At one edge of this binding site sits a tryptophan, its broad ring offering a surface for a binder to lean on. It belongs to an N-acetyltransferase domain-containing protein from Pseudomonadota, the target of a 63-residue helical minibinder. All structures and outcomes here were computed: designs were judged by a predicted interface score, and no affinity was measured.

Target: MLSADAKDLCELAPRFAPCEFRIKWAHGDWEHDQAMRLRRAVFCVEQGVFPGDDRDAIDEHAQTIVALACVGGMPDQVVGTVRIHEDRASDPGLWWGSRLAVHPAFRSQGRLGATLIRLAVTSAHARGCHTFLAHVQAQNLPLFRRLHWTPLQAETLHGRPHWLMQAQLDHYPPCYDVYTGFVTRAQGATA

Starting binder: MKNEPLTEEDKEEFVSILSQMYYIYYISGKMDEEKYASLMKKLREMFLRFGLNPQDFHEELRQ

The binder's first two helices met that tryptophan, W30, and the target's nearby M74 and P75. Its second and third helices reached target F16, C19, V71 and G72. Each step mutated the template, meaning the best binder so far.

## Step 1: E33->S + Y36->M

Binder E33 and Y36 both leaned on target W30. Y36 also touched target M74 and P75, hydrogen-bonding to the latter's backbone. The variant was far inferior by the score, with no reliable binding position. Methionine offers neither a ring nor a hydroxyl, a plausible cause.

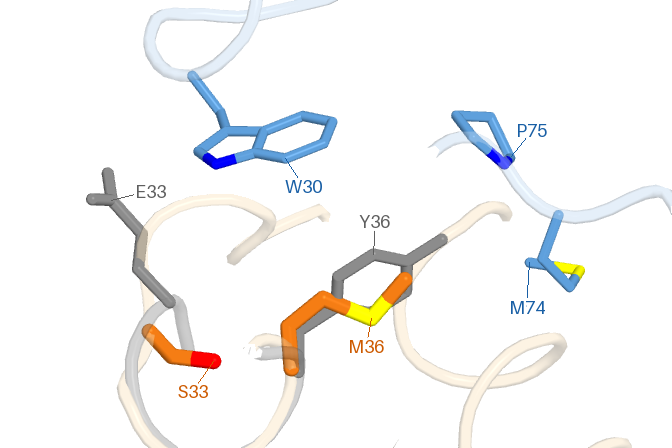
Y36->M and E33->S overlaid near target W30, M74 and P75, with old side chains gray, new ones orange and target residues blue. In every panel, a dashed line is a polar contact in that particular model; the text goes by what most predictions agree on, which may be fewer bonds.

## Step 2: L18->Q + Y36->F + Q55->I + R62->M

Besides Y36, this changed L18, which grazed target G72 and M74; Q55, against target C19; and R62, near the like-charged target R185. The score was far inferior, and the binder could not be placed confidently. Phenylalanine cannot make Y36's hydrogen bond, though the other mutations may also have mattered.

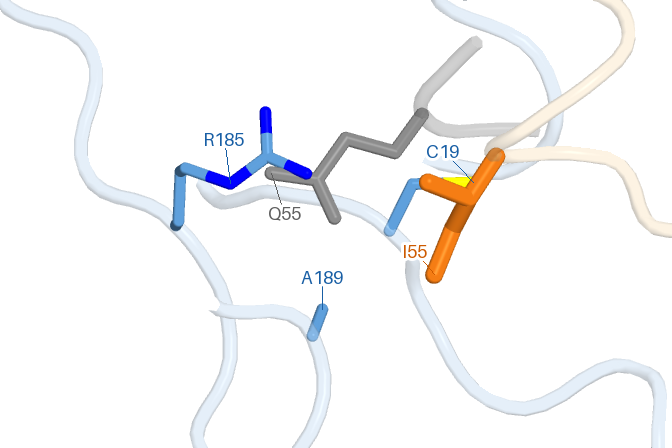
Q55->I with target C19, R185 and A189.

## Step 3: Y25->K + F47->Y + P54->I + D56->N

Y25 hydrogen-bonded to target K24 and E31 while lying against W30, M74 and P75. F47 covered target F16, V71 and G72, P54 met target F16 and C19, and D56 had no steady partner. This combination scored as far inferior and yielded no trustworthy complex. Losing the well-connected Y25 was the likeliest reason.

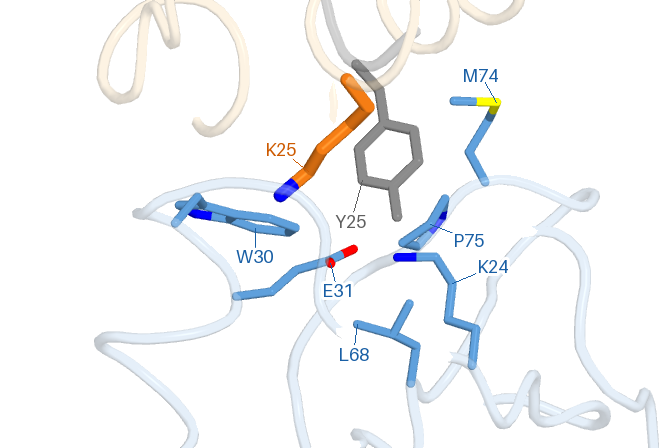
Y25->K overlaid near target K24, W30, E31, M74 and P75.

## Step 4: M40->F + E45->Y

M40 rested on target V71, M74 and D76, while E45 brushed target L12. By the score, the pair was inferior. F40 added target P75 and Y45 found no partner, while binder Y36 lost target W30 and binder L43 moved from target V71 to M74. The rigid ring may have unsettled its neighbors.

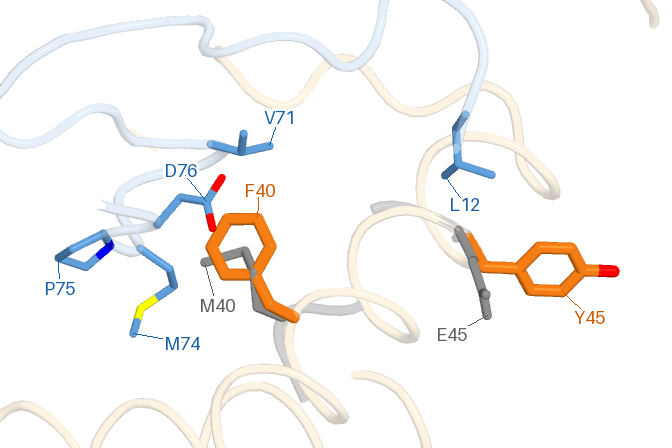
M40->F and E45->Y with target L12, V71, M74, P75 and D76.

## Step 5: L18->V + K41->W + L48->V + R62->L

L18 and K41 touched the target only lightly, K41 at E11. L48 had no steady contact, and R62 lay near target R185. The result was inferior by the score. W41 reached target L9, the others made no lasting contact, and the binder shifted. The contacts did not single out a cause.

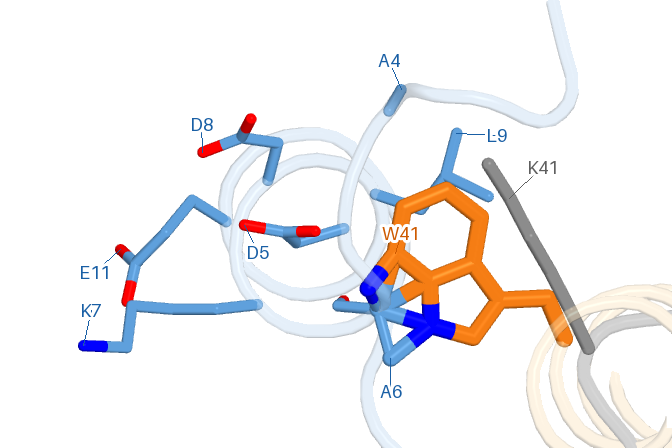
K41->W with target residues including L9 and E11.

## Step 6: M46->F + F47->Y

M46 had no steady partner, and F47 sat on target F16, V71 and G72. The score was essentially unchanged, so the template stayed. Y47 kept the same partners and F46 gained none, suggesting that this patch tolerated an added hydroxyl.

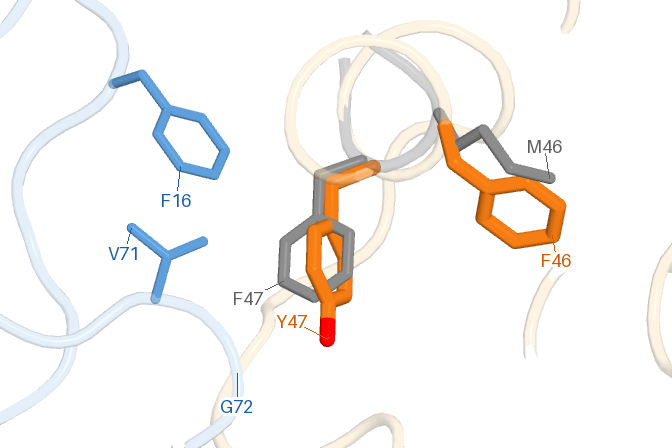
F47->Y and M46->F with target F16, V71 and G72.

## Step 7: F47->Y + L48->I + L52->K + P54->I

F47 and P54 shared target F16, with P54 also on target C19. Neither leucine made steady contact. This variant proved far superior by the score and became the template, with all four mutations.

Y47 now reached target C19 as well, I48 settled against target F16, and binder H58 gained target G72. K52 and I54 had no steady partners. Closer nonpolar packing around F16 probably helped, but step 6 suggested that Y47 was not enough alone.

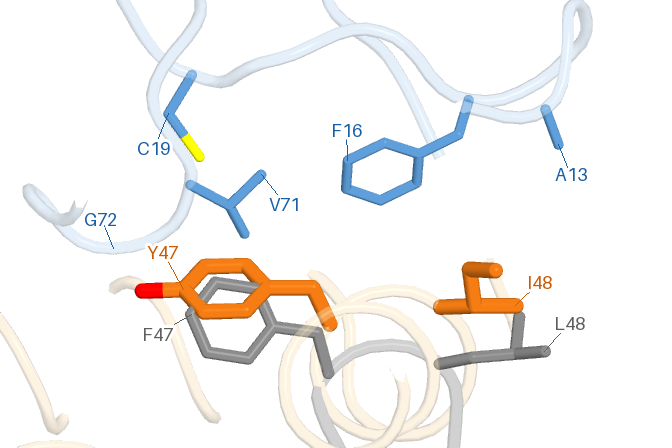
F47->Y and L48->I with target A13, F16, C19, V71 and G72.

## Step 8: M1->T + F14->Y

Neither original residue touched the target steadily. The variant was superior by the score, and both mutations were carried forward. Y14 just reached target G72 and T1 had no lasting contact, too little to explain the gain.

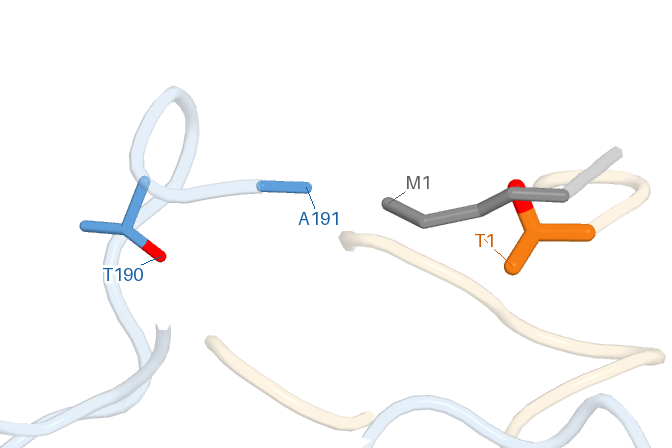
M1->T with target T190 and A191.

## Step 9: Y14->F + L18->R + E33->L + Y36->E

Y14 and L18 skimmed target G72, E33 lay on target W30, and Y36 spanned target W30, M74 and the P75 backbone. A far inferior score followed, without a dependable binding position. Glutamate at 36 probably suited this largely nonpolar patch poorly, especially with target D76 nearby.

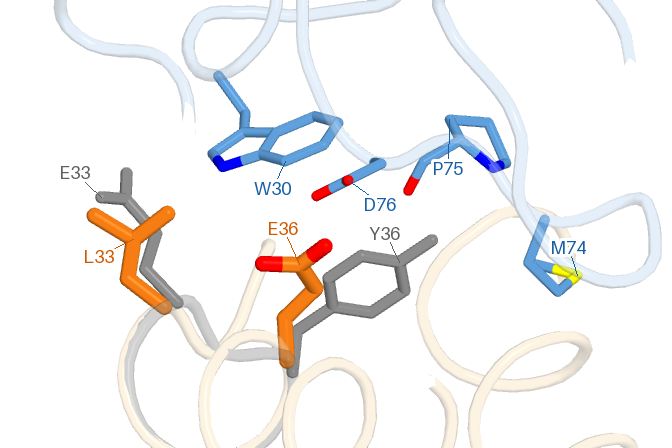
Y36->E and E33->L overlaid near target W30, M74, P75 and D76.

## Step 10: L18->I + M21->F + Y25->D + Y26->Q

M21 rested on target M74, which L18 and Y26 only brushed. Y25 bonded to target K24 and E31. The score rated this set far inferior. F21 kept target M74, but D25 and Q26 made no steady contact. The binder shifted, and its M31, E33 and Y36 all left target W30. Aspartate was probably too short and polar to replace tyrosine.

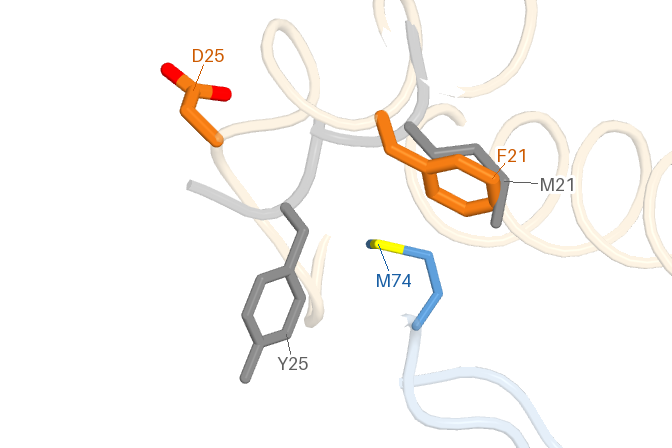
Y25->D and M21->F with target M74, the old binder overlaid on the new position.

## Step 11: E33->A + Y36->M

Both original side chains lay against target W30, and Y36 also bonded to the target's P75 backbone. The variant came out far inferior by the score. Neither replacement held a contact, and a salt bridge that the template's R62 made with target E20 disappeared. As in step 1, stripping W30 of two partners likely hurt.

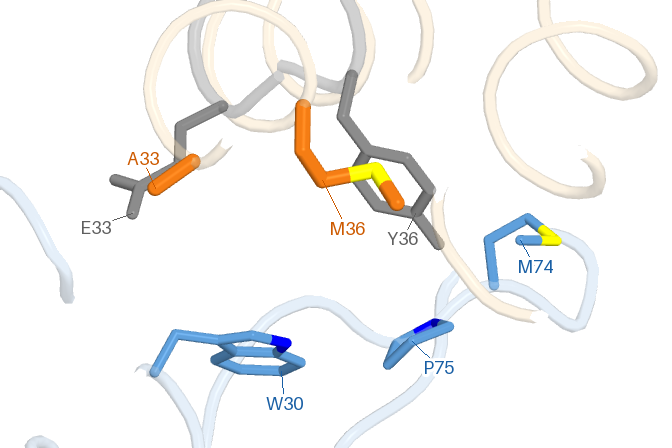
Y36->M and E33->A with target W30, M74 and P75.

## Step 12: E33->Y + Y47->D

E33 touched target W30, and Y47 covered target F16, C19, V71 and G72. By the score, this was far inferior. Y33 kept W30, but D47 retained only V71. Binder Y36 lost target W30, and binder I48 lost target F16. A small charged group was presumably a poor cover for that hydrophobic patch.

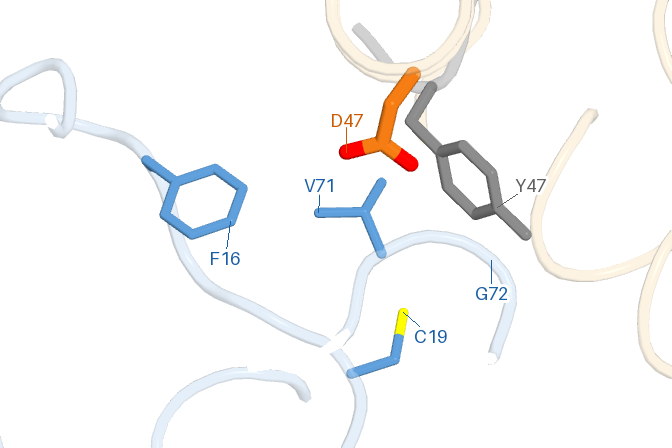
Y47->D with target F16, C19, V71 and G72.

## Step 13: M21->F + Y25->W + Y36->M + Y47->F

M21 sat on target M74, Y25 and Y36 met target W30, and Y47 lay by target F16. The design was far inferior by the score, its placement uncertain. All four replacements were hydrophobic, but losing the hydrogen-bonding hydroxyls at 25 and 36 may have been costly.

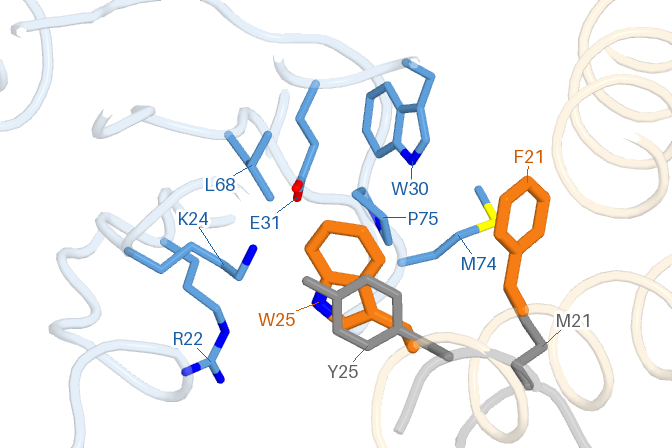
Y25->W and M21->F with target K24, W30, E31, M74 and P75.

## Step 14: L18->F + Y36->R

L18 grazed target G72 and M74, while Y36 held target W30, M74 and P75. Scoring placed the pair far inferior to the template. F18 met target M74, and R36 bonded to the target's D76 backbone. The binder shifted, and its Y25 traded bonds to target K24 and E31 for one to P75's backbone. The new contacts apparently could not replace the old arrangement.

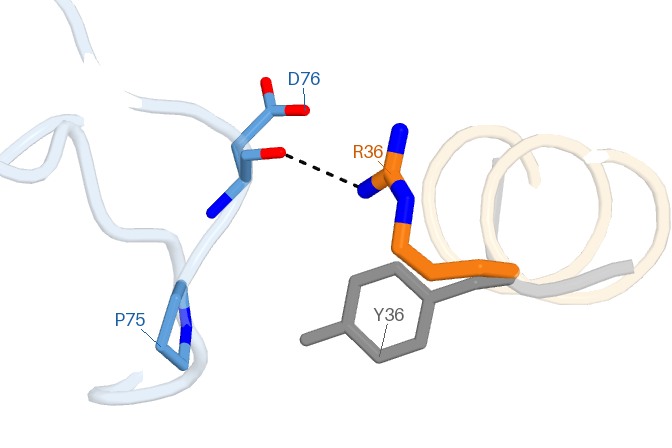
Y36->R with target P75 and D76, the old binder overlaid on the new position.

## Step 15: Y22->L + H58->T

Y22 lightly touched target M74, and H58 lay against target G72. The outcome was far inferior by the score, with no convincing complex. Such modest contacts did not readily explain it, although both rings may have supported the binder's shape.

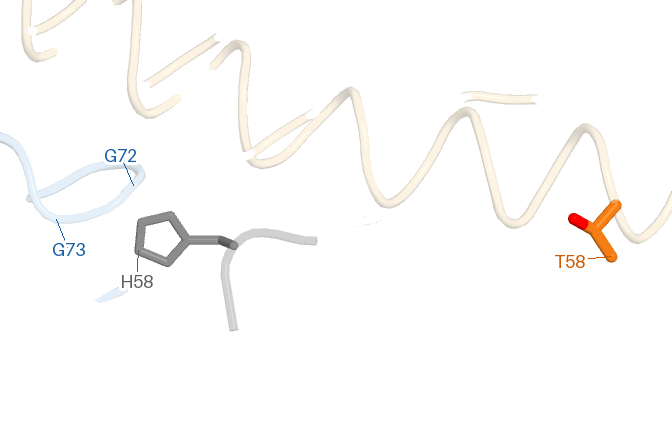
H58->T overlaid near target G72 and G73.

## Step 16: E13->L + Y14->F + K52->P + D56->N

Only Y14 reached the target, faintly, at G72. This variant was inferior by the score. None of the replacements made steady contact. Undoing Y14 may have contributed, as may proline's tendency to disturb a helix.

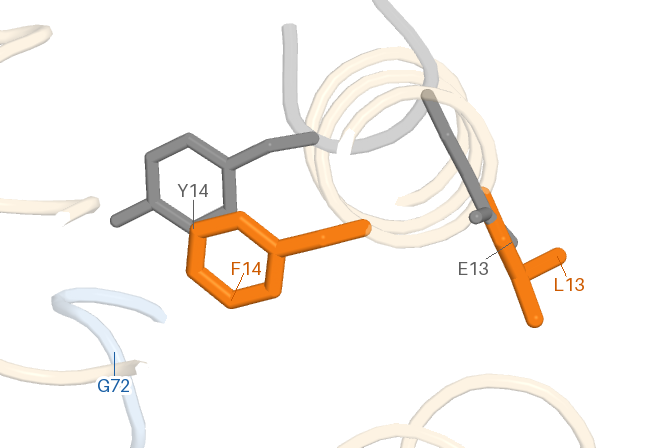
Y14->F and E13->L with target G72.

## Step 17: Y25->K + R62->K

Y25 bonded to target K24 and E31, and R62 paired with target E20. The two lysines gave a far inferior score. K25 kept only target W30, which binder M31, E33 and Y36 all left, and K62 lost the salt bridge. As in step 10, Y25 seemed to organize the packing around W30.

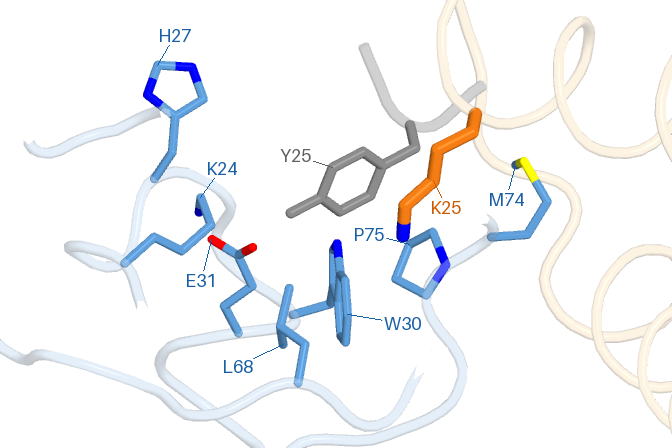
Y25->K with target K24, W30, E31, M74 and P75.

## Step 18: Y47->I + R62->Y

Y47 spanned target F16, C19, V71 and G72, while R62 formed its salt bridge. By the score, the variant was inferior. I47 kept only F16, and Y62 had no steady partner. Reduced coverage and the lost charge pair could each have contributed.

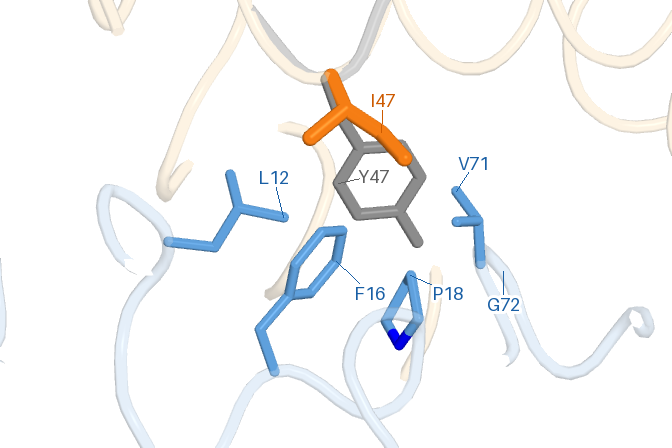
Y47->I with target F16, V71 and G72, the old binder overlaid on the new position.

## What the target wants

The best design came from step 8. It carried M1->T + F14->Y + F47->Y + L48->I + L52->K + P54->I, had a confidently predicted interface, and was far superior to the start by the score.

Final binder: TKNEPLTEEDKEEYVSILSQMYYIYYISGKMDEEKYASLMKKLREMYIRFGKNIQDFHEELRQ

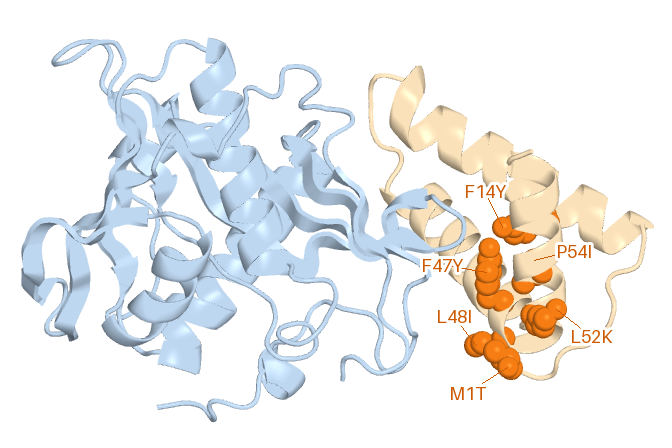
The final complex, with the target pale blue, the binder pale orange and mutated side chains as orange spheres.

The predictions favored tyrosines at binder positions 25 and 36, with rings against target W30 and M74 and hydrogen bonds to target K24, E31 and the P75 backbone. Every variant that replaced either was far inferior, though always with other mutations present.

At target F16, C19, V71 and G72, they favored an aromatic ring at binder position 47, with isoleucine beside it at 48. Flexible M40 fitted against target V71 and M74, while binder R44 and R62 formed salt bridges with target D76 and E20. The computed results argued against charged residues at 25, 36 or 47 and, more tentatively, against a rigid ring at 40, proline at 52, or removing the rings at 22 and 58 together.